Client: Which two sequences are we discussing?

Consultant: The target is an HTH domain-containing protein from Chloroflexota, possibly one domain of a longer chain.
Target: MFGNKQRKQERLQEIAEVLQQHEAISQAALARQLQMNRATLHKDLADLEKAGILLAEDDAGRLSLFSWRRRR
The binder is an 89-residue minibinder.
Starting binder: SISFRPVRVTAEKSGDGYRITAEFLVIDKDGNETYEEIGAAKYSEKTARKIERNLKKLIAAGKSVTVESASDEELRRLMAKMIREAAKQ

The two are predicted to dock like this:
């Protein structure tokens, strides 16, 4: 049980890191780069959102990260 | 209660797409004002114009969202939701 949860957390961090390296990337390209099947990636993207890593999606389905800055 | 409303939106060409920047005024339960700036790339021109138009309508109307309580993370989800909805209208 603990190993499975840790492995998922590591995968989610890897996905976030790849998203940070690209301004925009398609889900297909993201899956290829991570060597993941698309169904698993789809579920992991939902888990990223639940963890507070928010995604923007363009008309073509390309993903990018919302960026945040607090101003005074 | 905490409230927020959009106060500014820009769409700027960036590479082969557009970057949206939106600014929200957040007023906490004590009346303290802070601004949150949210950026998102890379929209098509059509979608960026749609977001810009729809958020500008909300800004002009002074539309605010009020919640009983929310963490910073929850507020950011609501702001992102507003941008996502503006992209679809």
């Amino acid at each position: 049980m603990f190993g499975n949860k840790q492995r998922k957390q590591e995968r989610l961090q890897e996905i976030a890191e790849v998203l940070q390296q690209h301004e925009a990337i398609s889900q297909a390209a993201l899956a290829r780069q991570l060597q993941m099947n698309r169904a698993t990636l789809h579920k992991d993207l939902a888990d990223l959102e639940k963890a507070g890593i928010l995604l923007a999606e363009d008309d073509a389905g390309r993903l990018s990260l919302f960026s945040w800055r607090r101003r005074r | 209660s905490i409230s927020f409303r959009p106060v500014r939106v820009t769409a700027e060409k960036s590479g082969d797409g557009y970057r949206i920047t939106a600014e929200f005024l957040v007023i906490d339960k004590d009346g303290n004002e802070t601004y949150e700036e949210i950026g998102a790339a890379k929209y098509s021109e059509k979608t960026a114009r749609k977001i810009e138009r729809n958020l500008k309508k909300l800004i002009a109307a002074g539309k605010s969202v009020t919640v009983e309580s929310a963490s910073d993370e929850e507020l950011r989800r609501l702001m992102a939701k507003m941008i996502r909805e503006a992209a679809k209208q």

Client: Where do they meet, and how solid is that picture?

Consultant: Mainly on the target's strands, L54 to D58 and S64 to R71, with E23, A24, E49 to G52, D59, R62 and R72 around them. The binder's third strand (Y35 to K42) runs beside target residues S64 to R71, and its second helix covers F66 and W68 and reaches E49. The site mixes greasy F66 and W68, a positive run from R69 to R72, and acidic E23, E49, D58 and D59. Both the structures and the verdicts below come from a prediction model; no experiment has tested them.

Client: Start with Y43->F. Y43, at the end of the binder's third strand, only grazes the target's A56, E57, D58 and F66. What happens?

Consultant: The variant is expected to be a stronger binder, so it becomes the baseline. F43 sits more firmly against A56 and D58. Nearby, the binder's S44 gains a backbone H-bond to D58, and T47 an H-bond to the backbone of D59, while E73 loses its contacts with G52. Losing the hydroxyl probably suits the small, nonpolar A56.

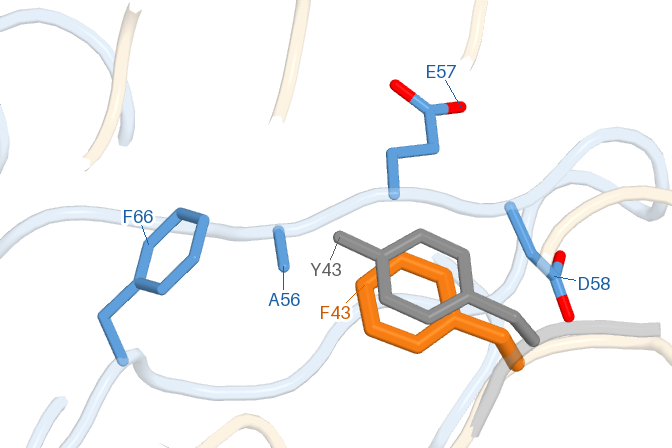
Y43->F, with the old side chain gray, the new one orange and target residues A56, E57, D58 and F66 blue. Only one of the repeated predictions is pictured each time, with dashes for its possible hydrogen bonds; some don't hold up in repeat predictions, and the text doesn't count them.

Client: Next, F43->Y/A40->S. That puts the tyrosine back and adds a serine at A40, a strand residue resting on the target's F66.

Consultant: This variant is computed to be unfavorable, and the baseline stays. S40 still touches F66, but Y43 keeps only D58, and the new H-bonds from S44 and T47 disappear. That agrees with the first comparison at position 43, though the serine's share can't be separated.

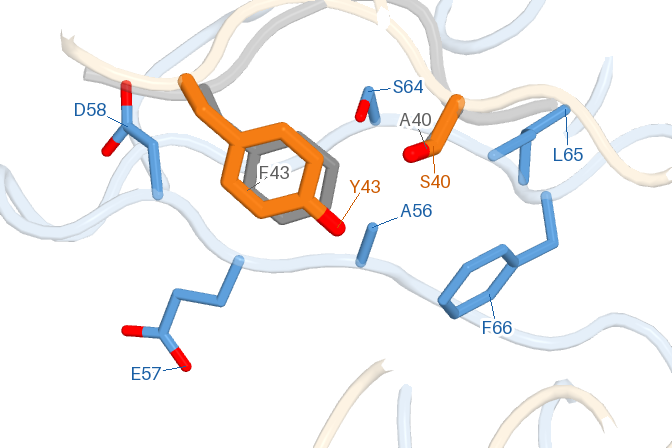
F43->Y/A40->S, near target residues A56, D58, S64 and F66.

Client: What about S14->D/R77->M? S14, on the binder's first strand, lightly touches the target's E23. R77, on the second helix, H-bonds to the backbone of E49 and K50 and lies against L54.

Consultant: The modelled interaction gets weaker, so the baseline holds. M77 keeps L54 but loses both H-bonds, and D14 places a negative charge near E23. Either change could plausibly hurt: methionine can't replace arginine's polar contacts, and like charges repel.

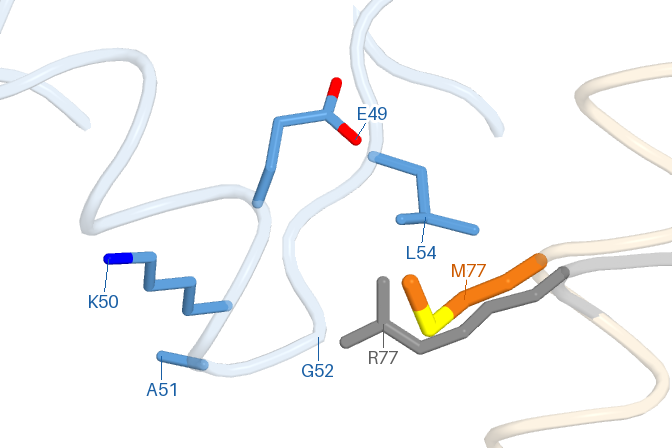
R77->M, from the S14->D/R77->M variant, near target residues E49, K50, G52 and L54.

Client: And R53->K/R77->A? R53, on the first helix, has no lasting contact with the target; R77 is as before.

Consultant: The modelled interface deteriorates, and the baseline is unchanged. K53 makes no contact either, while A77 just grazes L54 and has no H-bonds. F43 also loses A56, and S44 and T47 lose H-bonds to D58 and D59. Alanine is probably too short to do arginine's work, although the mutations came together.

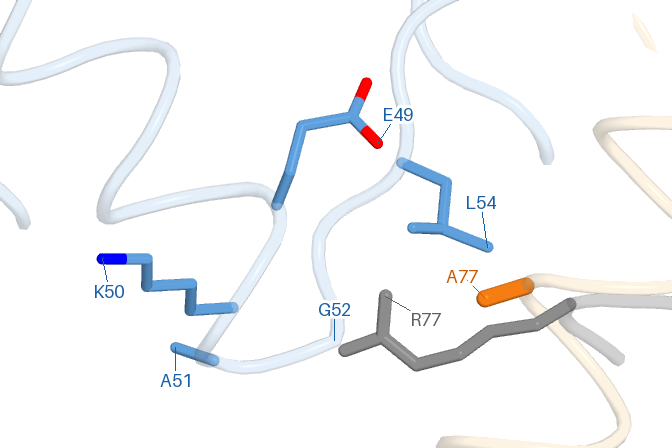
R77->A, from the R53->K/R77->A variant, near target residues E49, K50, G52 and L54.

Client: Then K42->A/M79->L. K42, on the third strand, lies against the target's E23 and A24; M79, on the second helix, covers W68.

Consultant: This pair is computed to be favorable and becomes the baseline. A42 now sits against A56, E57 and L63, with backbone H-bonds to R62 and S64. L79 touches W68 only lightly, T47 loses its H-bonds to D59, and the binder's R19 takes up a salt bridge with E23. Perhaps the smaller side chain at 42 lets the strand settle closer, but the pair doesn't show which mutation helps.

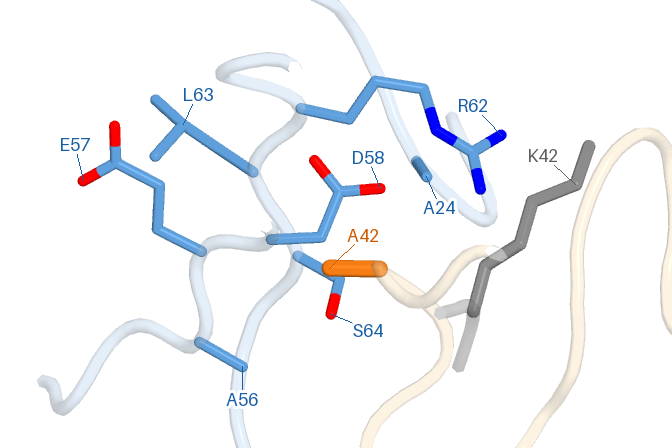
K42->A, from the K42->A/M79->L variant, near target residues A24, A56, R62, L63 and S64.

Client: How about S44->L/R76->L? S44, in the loop after the third strand, has a backbone H-bond to D58, and R76, on the second helix, lies over W68.

Consultant: It is expected to be a much weaker binder, and the baseline stands. The model can't place this variant reliably, so there are no new contacts to interpret. Two greasy leucines replace polar residues, one of them beside acidic D58, which may be a poor match.

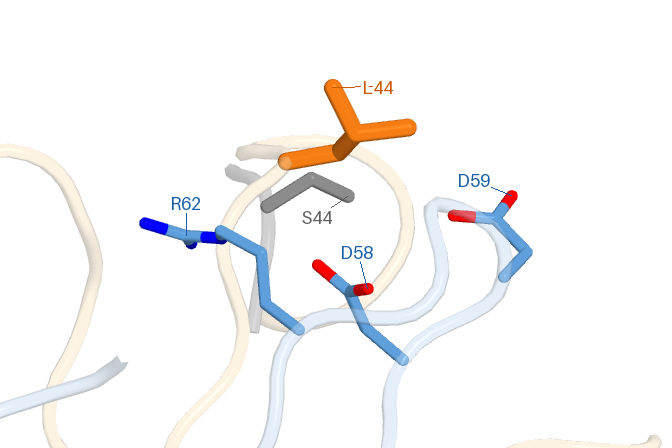
S44->L, from the S44->L/R76->L variant laid onto the earlier pose, near target residues D58, D59 and R62.

Client: Consider E37->T/F43->R. On the third strand, E37 pairs backbone to backbone with R69 and forms salt bridges with R69 and R71. F43 touches A56 and has a backbone H-bond to R62.

Consultant: The modelled interface deteriorates badly, and the baseline remains. Again the predicted placement is too uncertain to read. Threonine has no charge to offer the arginines, and R43 adds a positive charge near R62; either or both may be to blame.

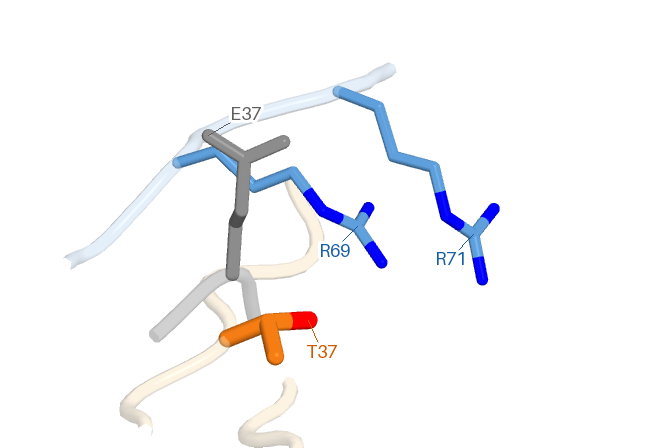
E37->T, from the E37->T/F43->R variant, near target residues R69 and R71.

Client: Now I38->K alone. I38, mid-strand, lies against F66 and W68.

Consultant: The modelled interaction gets far weaker, so the baseline doesn't move. No trustworthy placement emerges. With a single mutation, the loss belongs to position 38: a charged lysine is likely a poor substitute for a greasy side chain facing two aromatic rings.

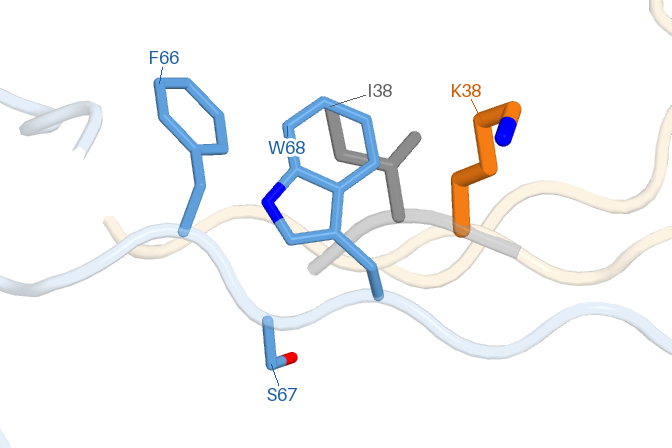
I38->K, laid onto the earlier pose, near target residues F66, S67 and W68.

Client: And I38->L/A42->K? The isoleucine becomes leucine, and the alanine that touches A56, E57 and L63 returns to lysine.

Consultant: That variant is expected to be a weaker binder; the baseline is kept. L38 holds W68 but loses F66. K42 regains E23, with a salt bridge, and A24, and the binder's D16 forms a salt bridge with R62. Those added charge pairs don't rescue it, and the contacts don't say which mutation costs more.

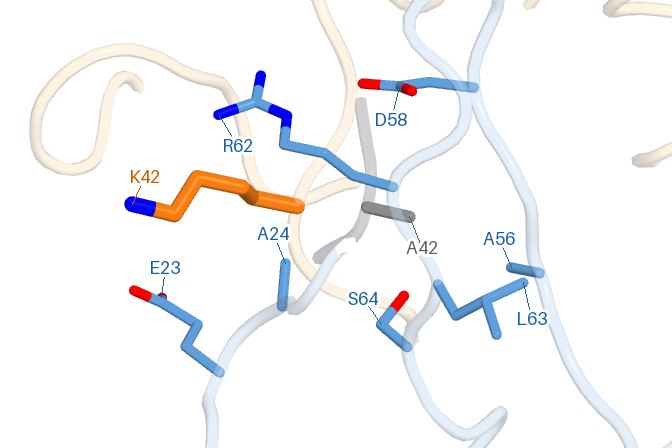
A42->K, from the I38->L/A42->K variant, near target residues E23, A24, A56, R62 and L63.

Client: What of G39->A/R77->A? G39, on the third strand, bonds through its backbone to S67; R77 still holds the backbone of E49 and K50 and touches L54.

Consultant: It is computed to be strongly unfavorable, and the baseline stays. A39 only brushes A56 and F66, without the S67 bonds, and A77 touches nothing lasting. Even one extra methyl may crowd the strand at 39, but the loss at 77 is mixed in.

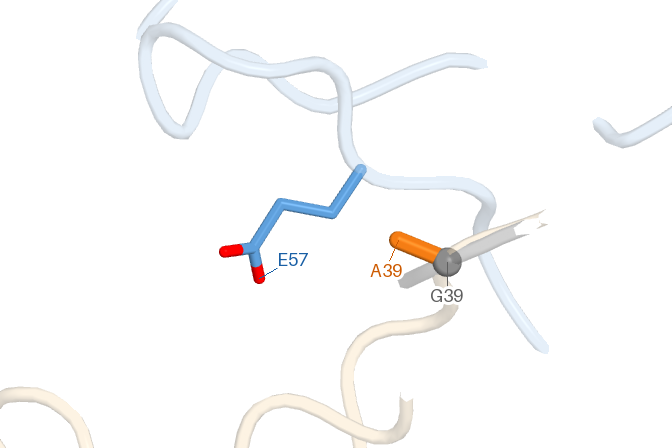
G39->A, from the G39->A/R77->A variant, with the old binder laid onto the new pose, near target residue E57.

Client: Try E23->K. This is the binder's own E23, on its second strand, lightly touching the target's R71.

Consultant: The variant is expected to be a far weaker binder, leaving the baseline in place. The binder settles in a different pose, and K23 finds no lasting contact. Swapping negative for positive beside an arginine-rich strand probably turns attraction into repulsion.

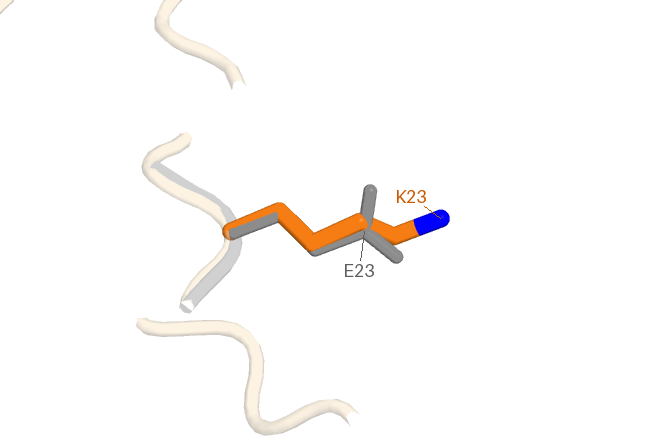
E23->K, with the old binder laid onto the new pose and no target residue close enough to draw.

Client: Next is S14->Y/T47->Y. S14 now H-bonds to the target's E23 and rests against it, while T47, on the first helix, lightly touches D59.

Consultant: The modelled interaction weakens sharply, and the baseline is retained. The predicted placement is unreliable. Two bulky rings replace two small polar side chains, so lack of room is a fair guess, with no way to divide the blame.

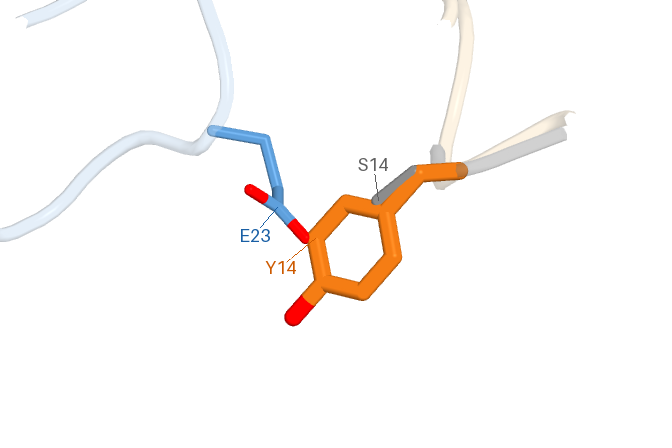
S14->Y, from the S14->Y/T47->Y variant laid onto the earlier pose, near target residue E23.

Client: R8->M removes a positive charge from the first strand, where R8 sits near the target's R71, also positive. Does that matter?

Consultant: Yes: the modelled interface is much worse, and the baseline stands. No dependable placement results. Removing a like-charge clash might have been expected to help, so the listed contacts don't explain this one.

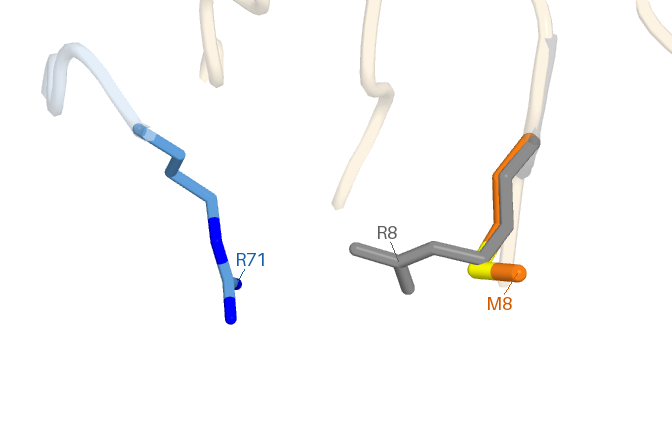
R8->M, laid onto the earlier pose, near target residue R71.

Client: Then G31->K/A40->S. G31, in a loop, has no lasting contact, and A40 rests on F66.

Consultant: The modelled interaction gets stronger, and this variant becomes the baseline. K31 still touches nothing. S40 trades F66 for S67, with a backbone pairing and an H-bond. The neighboring strand contacts shift too: E36 now pairs with R71 but gives up its salt bridge with R70. Serine's polarity plausibly suits S67, yet the same serine was in a losing pair earlier, so its value isn't settled.

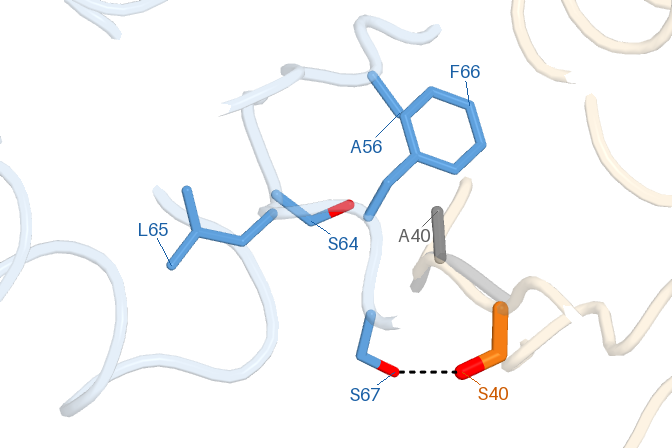
A40->S, from the G31->K/A40->S variant, near target residues A56, S64, F66 and S67.

Client: What about E33->D/I38->M? E33, on the third strand, has a salt bridge with R72. I38 now pairs with R69 through its backbone and lies against R69 and R71.

Consultant: The modelled interaction is essentially unchanged, so the baseline is kept. D33 retains the salt bridge, and M38 retains the pairing and R69, though not R71. Each swap preserves the side chain's character, which probably explains the small effect.

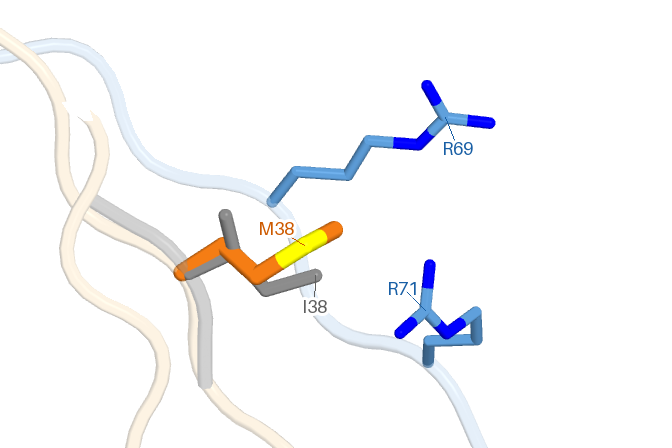
I38->M, from the E33->D/I38->M variant, near target residues R69 and R71.

Client: And R77->E/R84->I? Both are on the second helix: R77 holds the backbone of E49 and K50, and R84 has a salt bridge with E49 and an H-bond to the backbone of L55.

Consultant: It is computed to be highly unfavorable, and the baseline stays. E77 keeps only L54, and I84 touches F66 instead. Removing two positive charges near E49, and adding a negative one, likely costs attraction there.

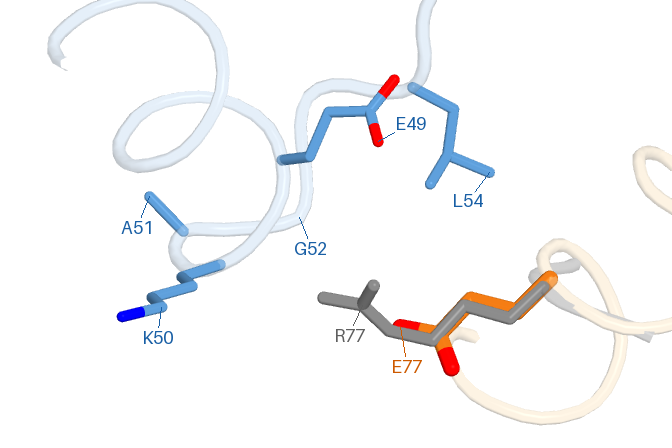
R77->E, from the R77->E/R84->I variant, near target residues E49, K50, G52 and L54.

Client: So which design comes out on top?

Consultant: The baseline carrying Y43->F, K42->A/M79->L and G31->K/A40->S, which is expected to be a far stronger binder than the start.
Final binder: SISFRPVRVTAEKSGDGYRITAEFLVIDKDKNETYEEIGSAAFSEKTARKIERNLKKLIAAGKSVTVESASDEELRRLLAKMIREAAKQ

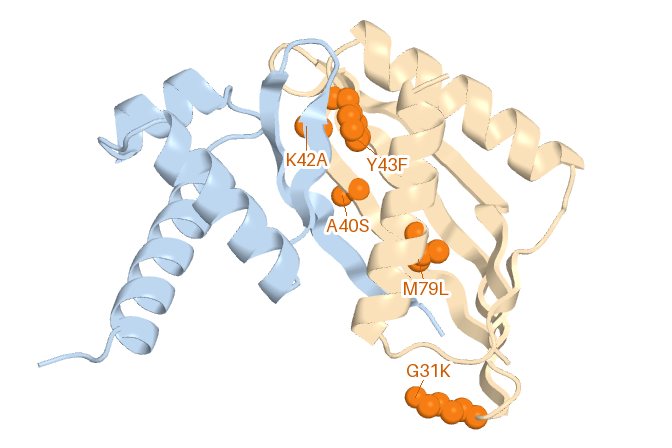
The whole final complex, target pale blue and binder pale orange, with side chains changed from the start as orange spheres.

Client: What does this target want from a binder?

Consultant: The predictions favor a third strand that pairs closely with S64 to R71. Position 38 wants an uncharged, greasy side chain: lysine alone fails badly, methionine is tolerated, and leucine appears only in a losing pair. Position 39 is best left as glycine, and 43 favors phenylalanine over tyrosine. Alanine at 42 looks better than lysine, though it was always tested with a partner.

Against the arginines, keep acids at 23 and 37; the evidence is clearest at 23, where lysine was tested alone. On the second helix, keep arginine at 77, since methionine, alanine and glutamate all sit in losing variants, and probably at 84 as well. Keep small polar residues at 14, 44 and 47 near the target's acids, and keep R8, even without a clear reason. Above all, avoid positive charge facing the arginine-rich strand, bulk in tight spots, and trading the E49 contacts for grease.